The target is a STAS/SEC14 domain-containing protein from a Gemmatimonadota bacterium, and the binder is a nanobody, numbered sequentially along its chain. All structures and binding effects here are computed, not measured.

Target sequence: MPFVTIYRPDGVFLGTGSGVITAEQWIEEAKKLYADPRFVEPTRVLWDLRDATFEWPGTSLDAEVEFVRPERTQGRGRVATVVSTDLAFGVGRMFALKASQLEFEARVFREWAPAVEWIEEEF

Starting nanobody: QVQLQESGGGLVQAGGSLRLSCAASGGTFSRYDMGWFRQAPGKEREFVAASVAFSDTTYYADSVRGRFTISRDNAKNTVYLEMNSLKPEDTAVYYCAAVKYLTRSVYNPRDWAFWGQGTQVTVSS

Computed backbone of the complex, before any changes:
Amino acid sequence: MPFVTIYRPDGVFLGTGSGVITAEQWIEEAKKLYADPRFVEPTRVLWDLRDATFEWPGTSLDAEVEFVRPERTQGRGRVATVVSTDLAFGVGRMFALKASQLEFEARVFREWAPAVEWIEEEF
Amino acid sequence: QVQLQESGGGLVQAGGSLRLSCAASGGTFSRYDMGWFRQAPGKEREFVAASVAFSDTTYYADSVRGRFTISRDNAKNTVYLEMNSLKPEDTAVYYCAAVKYLTRSVYNPRDWAFWGQGTQVTVSS
């Protein structure tokens, strides 16, 4: 499994992805996180994907659209994703645009420190 | 932001023992991953040991495993490095480091956010 996720007692869900992954694989892992009973608003999710390479064109962006359907509203929340490749940055930006409709902020970052700073801001 | 201050360095005979302390202030100590690094003259800063926040998990460089022990005292906001069976090659400036949300391997100094000033350890013949 190219992903590792943990729930931290301080209220941050921390995920790490590595190796060659698809956007669909990442979305499936995120769904498991959102189903965790400890995932309650306001939510803070921090993804470290700096050591991951997104495989394209084997990735369907249509799956990402279906993931953010309105009935999956989580309440107030933040998802920070940190990446090192332009392809991963583009995937993250598309996810952020779709998430904005759900009182759910998603941002993609190229560096760790700004992501942590943002995830820790008060709601 | 957390501030770190090392102490306990000094001169010690080979085979001896020394305890380093790193006092943390200006933050919630229990939320930080804590680590020790060292830098010998002319060498890069290298990983020694780490203690993961909210966990009993500890990590050690192979060169110190079995000789050094990292531990925490939450009541004192302090992390310790117990160094036993010291060798001349352990001579270095020892740095305390801290970060939140450690996700990568412990070995790279670039993944650690806050650093102390360092304390000198010298192990003589």

The nanobody sits with CDR3 against the target's strands and a neighboring helix. Its Tyr101 lies among target Arg8, Val12, Leu14, Leu46 and Val116 and hydrogen-bonds to target Glu120, which also pairs with binder Lys100. Binder Thr103 and Arg104 reach target Asp48 and Asp51 respectively, while Arg31 (CDR1) and Phe54 (CDR2) meet the target's Arg8 to Asp10 turn. Each mutant is compared with the parent, the best design so far.

## Mutant 1

With F54L, L102F, R104H and D111M, the nanobody is predicted to associate less readily than the parent. No reliable pose emerges. Shrinking Phe54 may weaken packing on the target's turn, and His104 probably cannot keep the salt bridge to target Asp51, but the four effects cannot be separated.

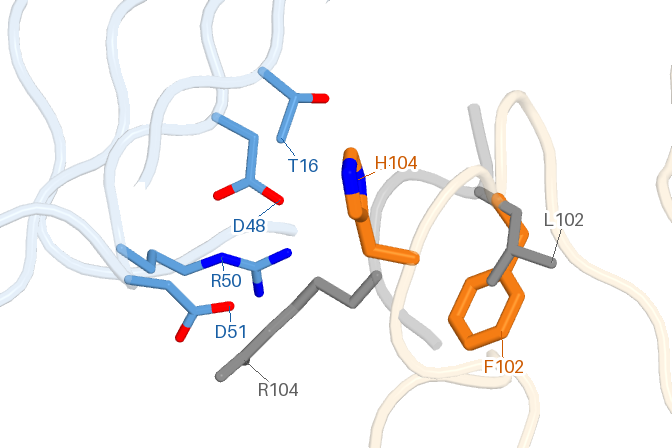
R104H and L102F laid onto the parent's pose near target Thr16, Asp48, Arg50 and Asp51, with old side chains gray, new ones orange and target residues blue. These views use one predicted model apiece and draw its polar contacts as dashes; the text counts only contacts that most of the models share.

## Mutant 2

Predicted affinity for Y101R: a steep decline from the parent. The model finds no convincing placement. An aromatic ring gives way to a flexible cation, which likely suits neither the target's hydrophobic Val12, Leu14 and Leu46 nor its positive Arg8.

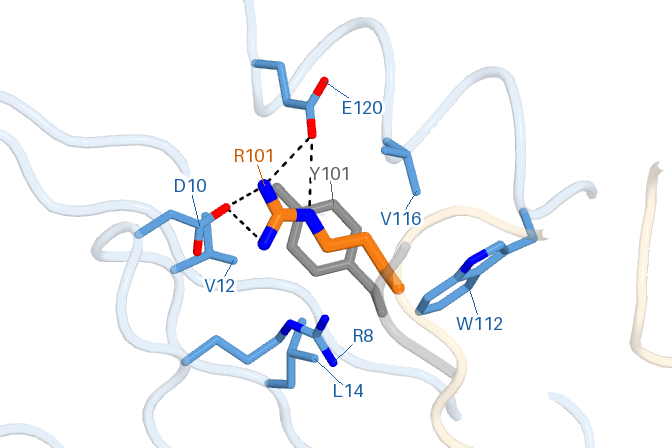
Y101R amid target Arg8, Asp10, Val12, Leu14, Trp112, Val116 and Glu120.

## Mutant 3

F54W is evaluated for binding, and the computed call is unfavorable. Phe54 rests on target Arg8, Pro9 and Asp10, whereas the mutant's pose is uncertain. The larger indole may fit this turn poorly.

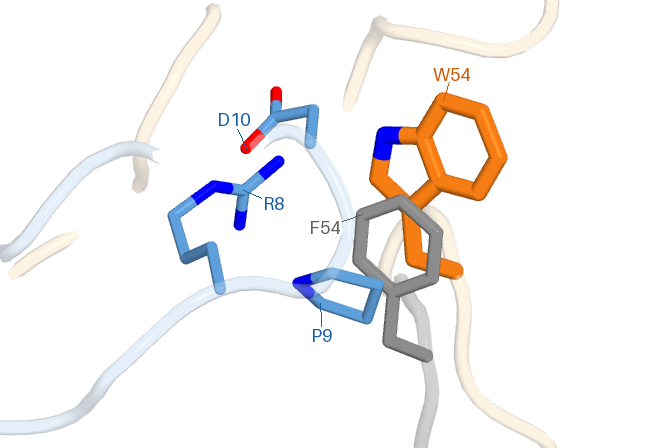
F54W beside target Arg8, Pro9 and Asp10.

## Mutant 4

The R31F, F54Y, L102Y, T103Y mutant is predicted to bind far less readily than the parent. It has no dependable pose. Phe31 cannot form arginine's salt bridges to target Asp10 and Glu120, and Tyr103 may crowd the space by target Asp48 and Trp112.

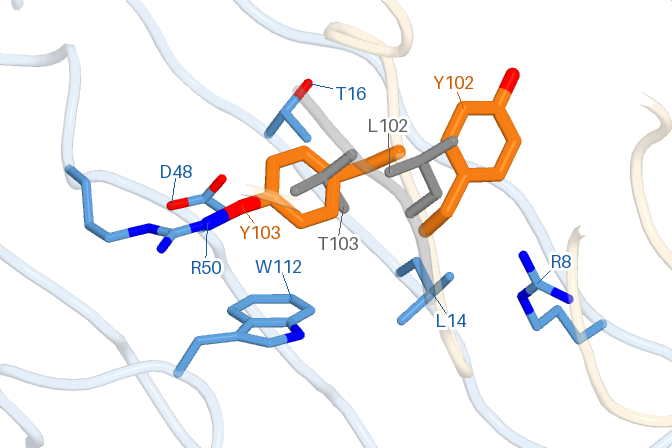
T103Y and L102Y near target Arg8, Leu14, Thr16, Asp48, Arg50 and Trp112.

## Mutant 5

Modelled affinity for T103S with A113I: an improvement, making this the new parent. Ser103 keeps threonine's contacts with target Leu14, Asp48 and Trp112 and adds a backbone hydrogen bond to target Thr16. Binder Lys100 gains contacts with target Trp112 and Val116, while binder Arg31 stops packing on target Asp10. Losing a methyl group may let CDR3 settle closer, though binder Ile113, with no stable contact here, could contribute indirectly.

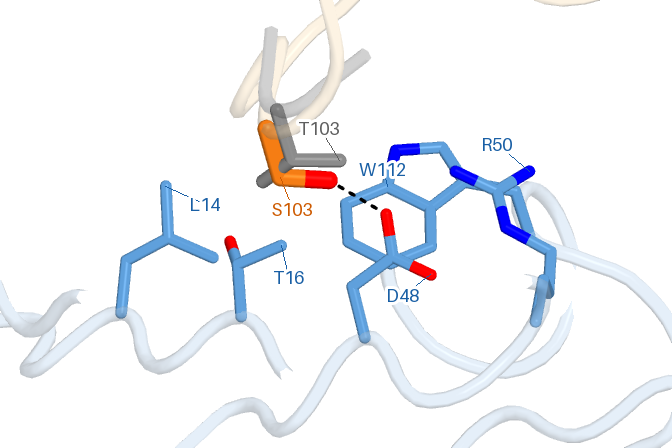
T103S with target Leu14, Thr16, Asp48, Arg50 and Trp112.

## Mutant 6

For Y101W, the computed call on binding is strongly unfavorable. No clear pose results. Tryptophan removes the hydroxyl available to target Glu120 and adds bulk, which this parent's loop may not accommodate.

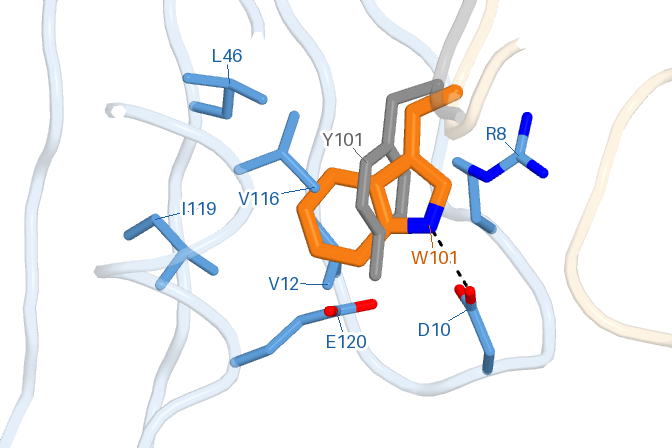
Y101W amid target Arg8, Asp10, Val12, Leu46, Val116, Ile119 and Glu120.

## Mutant 7

R31Y with K100S is expected to associate much less readily than the parent. Its placement is unresolved. Arg31 now only grazes target Arg8, so the likelier cost is losing Lys100's salt bridge to target Glu120 and its packing on target Val116.

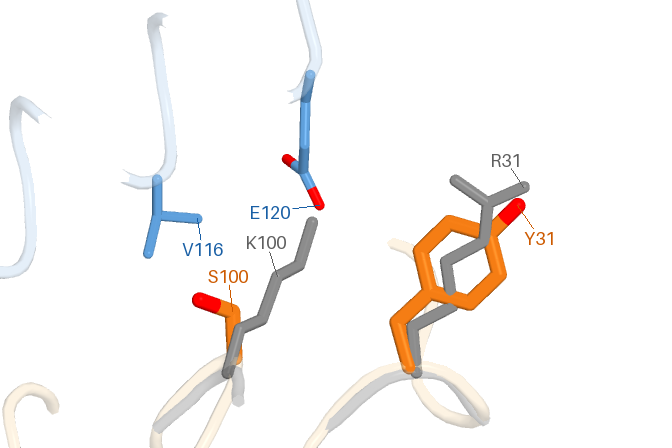
K100S and R31Y laid onto the parent's pose near target Val116 and Glu120.

## Mutant 8

Predicted affinity for S105Q: a gain, and the mutation is carried forward. Ser105 has no stable contact, and the longer, polar glutamine just brushes target Asp48, Arg50 and Asp51. Elsewhere, binder Asp33 gains a salt bridge to target Arg8, and binder Val99 replaces Lys100 against target Val116. The benefit may come from this resettling more than from glutamine's own contacts.

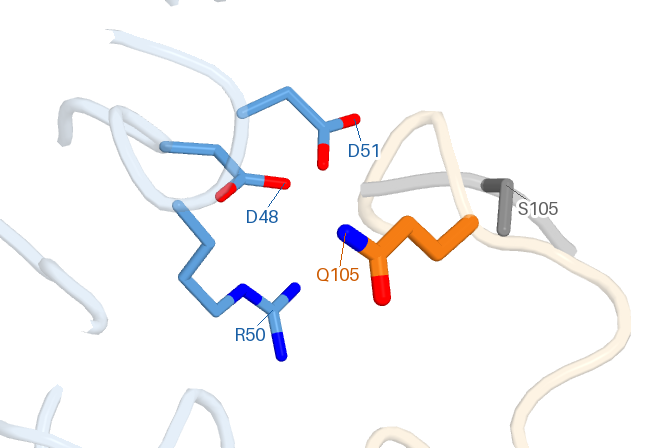
S105Q near target Asp48, Arg50 and Asp51, with the parent laid onto the mutant's pose.

## Mutant 9

R31T and K100L are evaluated together, and the predicted effect on binding is very unfavorable. Both positions keep their backbone hydrogen bonds to target Arg8. Leu100 still touches target Glu120 but cannot form the salt bridge, and binder Val99 leaves target Val116. This suggests that packing at position 100 is no substitute for charge.

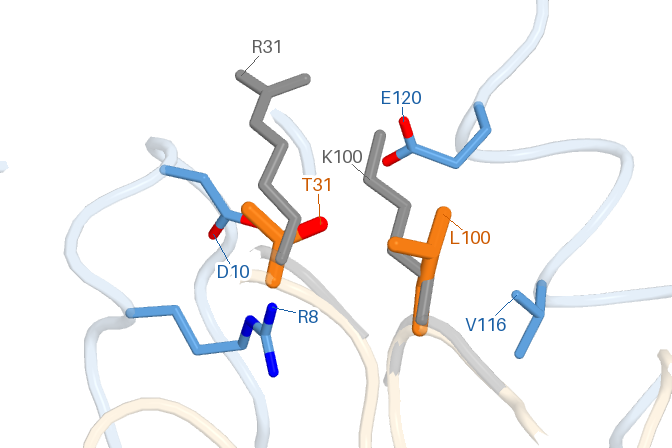
K100L and R31T near target Arg8, Asp10, Val116 and Glu120.

## Mutant 10

The F54M, Y101H, R110T, I113L mutant is predicted to associate far less readily than the parent. His101 keeps tyrosine's packing partners and adds hydrogen bonds to target Arg8 and Asp10. However, Met54 touches only target Pro9, Thr110 loses a salt bridge to target Glu111, and Leu113 trades target Ala113 and Val116 for Glu117. Binder Asp111 also approaches the like-charged target Asp48. These changes plausibly outweigh the new bonds.

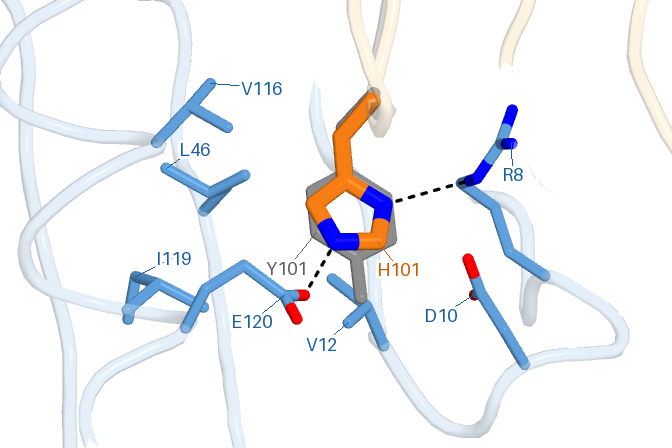
Y101H amid target Arg8, Asp10, Val12, Leu46, Val116, Ile119 and Glu120.

## Mutant 11

Computed affinity for Y101V with D111V: a large drop from the parent. No trustworthy pose is found. Valine is probably too short to fill tyrosine's site, and Val111 forfeits the salt bridge that binder Asp111 now makes with target Arg50.

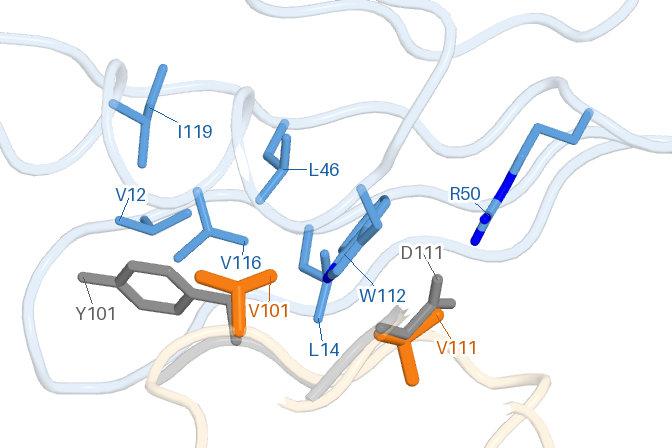
Y101V and D111V laid onto the parent's pose near target Val12, Leu14, Leu46, Arg50, Trp112, Val116 and Ile119.

## Mutant 12

For D33W with F54V, the modelled call on binding is unfavorable. Neither new side chain holds on to the target, so the salt bridge to target Arg8 and the packing on its turn both disappear. New hydrogen bonds, from binder Tyr101 to target Asp10 and binder Ser103 to target Asp48, apparently do not compensate.

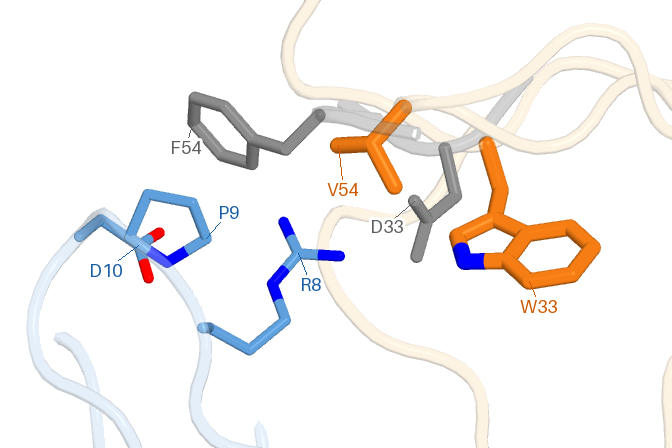
F54V and D33W beside target Arg8, Pro9 and Asp10.

## Mutant 13

The K100R mutant is predicted to bind much less readily than the parent. Arg100 keeps the salt bridge to target Glu120 and adds one to target Asp10. Meanwhile, binder Phe54 loses target Arg8 and Asp10, and binder Arg31 loses its backbone bond to target Arg8. The larger side chain may disturb its neighbors in this parent, though the contacts hardly explain so large a drop.

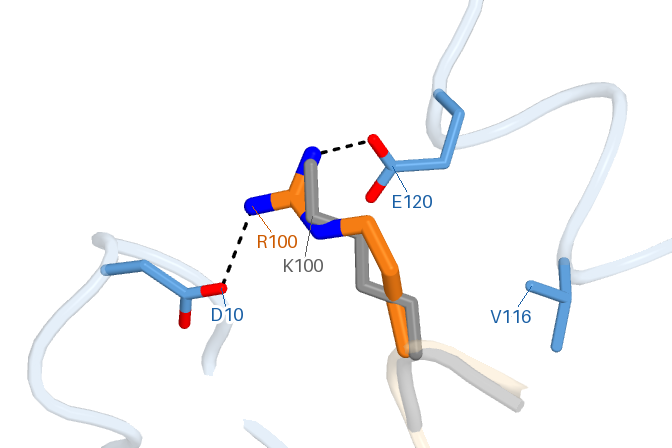
K100R with target Asp10, Val116 and Glu120.

## Mutant 14

Expected affinity for R31H, D33E, F54Y and Y101R: a sharp decline from the parent. The pose is undetermined. All four positions touch target Arg8 in the parent, and Y101R, already unfavorable alone in an earlier parent, may be enough to explain the result.

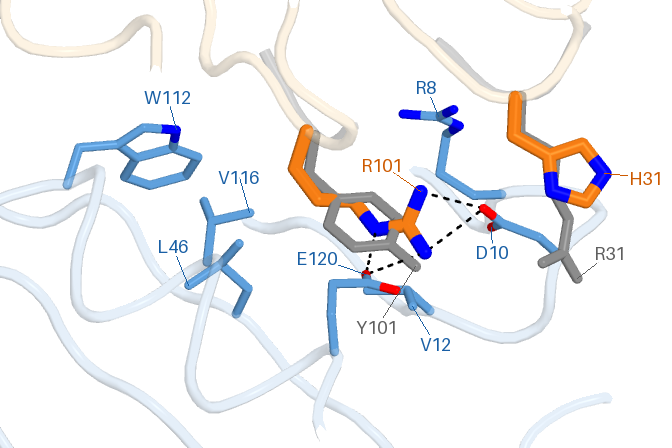
Y101R and R31H near target Arg8, Asp10, Val12, Leu46, Trp112, Val116 and Glu120.

## Mutant 15

D33E, F54Q, Y101E and S103Q are evaluated together, and the computed call on binding is strongly unfavorable. The model settles on no firm pose. Two aromatic rings are lost, and Glu101 would put a negative charge among hydrophobic residues and near target Glu120, a likely mismatch.

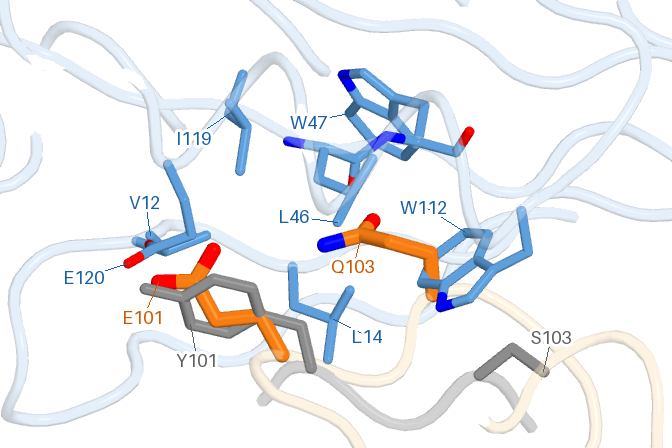
Y101E and S103Q laid onto the parent's pose near target Val12, Leu14, Leu46, Trp47, Trp112, Ile119 and Glu120.

## Mutant 16

V99D with R110W is predicted to associate far less readily than the parent. It cannot be placed reliably. Asp99 would set a charge against the nonpolar target Val116, and Trp110 gives up the salt bridge to target Glu111. Either could be responsible.

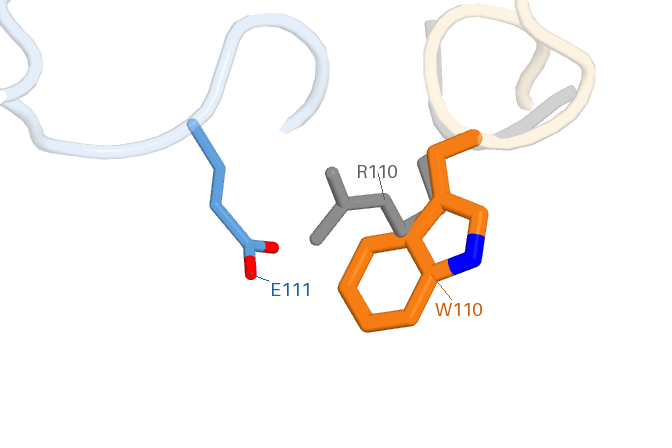
R110W laid onto the parent's pose beside target Glu111.

## Mutant 17

Predicted affinity for T58I, V99I, K100R and Y101W: an improvement, and all four enter the parent. Trp101 keeps tyrosine's packing partners, adds target Leu14 and Ile119, and hydrogen-bonds to target Asp10 instead of Glu120. Arg100 bridges both of those acids, Ile99 stays on target Val116, and Ile58 makes no stable contact. Binder Arg31 and Phe54 lose contacts with target Arg8.

Y101W and K100R each fared much worse alone, so their value appears to depend on context. Perhaps together, or helped by Ile99, they seat the loop so that the indole fits. No single mutation can be credited.

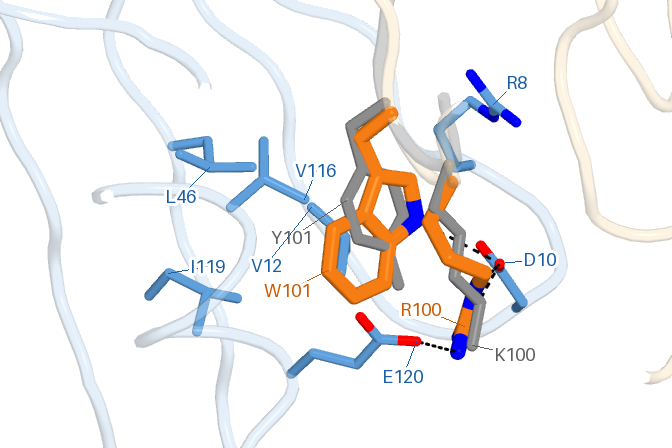
Y101W and K100R amid target Arg8, Asp10, Val12, Leu46, Val116, Ile119 and Glu120.

## Mutant 18

For S55D, the computed call on binding is neutral, and the parent is retained. Neither serine nor aspartate at this CDR2 position engages the target. Added packing elsewhere, binder Trp101 on target Asp10 and binder Arg104 on target Val4, brings no evident benefit.

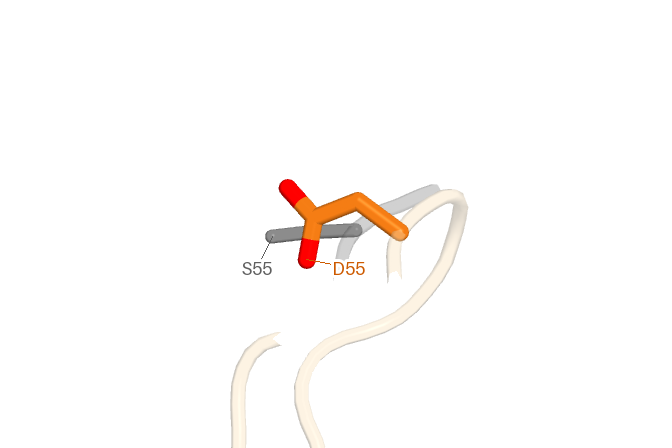
S55D, with no target residue close enough to be drawn.

## What the predictions favor

The best design is mutant 17, carrying T58I, V99I, K100R, Y101W, T103S, S105Q and A113I. It is predicted to bind far better than the start, with moderate confidence in the modelled interface.

Final nanobody: QVQLQESGGGLVQAGGSLRLSCAASGGTFSRYDMGWFRQAPGKEREFVAASVAFSDTIYYADSVRGRFTISRDNAKNTVYLEMNSLKPEDTAVYYCAAIRWLSRQVYNPRDWIFWGQGTQVTVSS

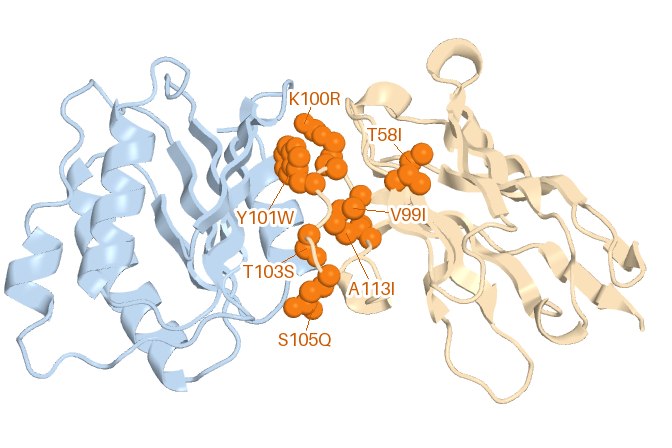
The final complex, with the target pale blue, the nanobody pale orange and the side chains that differ from the start as orange spheres.

The predictions favor a large aromatic side chain at binder position 101, filling the site lined by target Val12, Leu14, Leu46, Val116 and Ile119, next to a positive residue at 100 that pairs with target Glu120. Tyrosine with lysine serves, and tryptophan with arginine is preferred when accompanied by Ile99 and Ile58.

Around this core, the favored designs place aliphatic residues at binder 99 and 113 against the target helix, a small serine at 103 by target Trp112, glutamine at 105, and phenylalanine at 54 on the target's turn. They also pair binder Asp33, Arg110 and Asp111 with target Arg8, Glu111 and Arg50 respectively, although these pairs are only tested alongside other changes.

The predictions argue against charged or small residues at binder 101, neutral ones at 100, bulk at 103 and replacing Phe54. They also caution against judging a design by added bonds alone, or a mutation apart from its neighbors.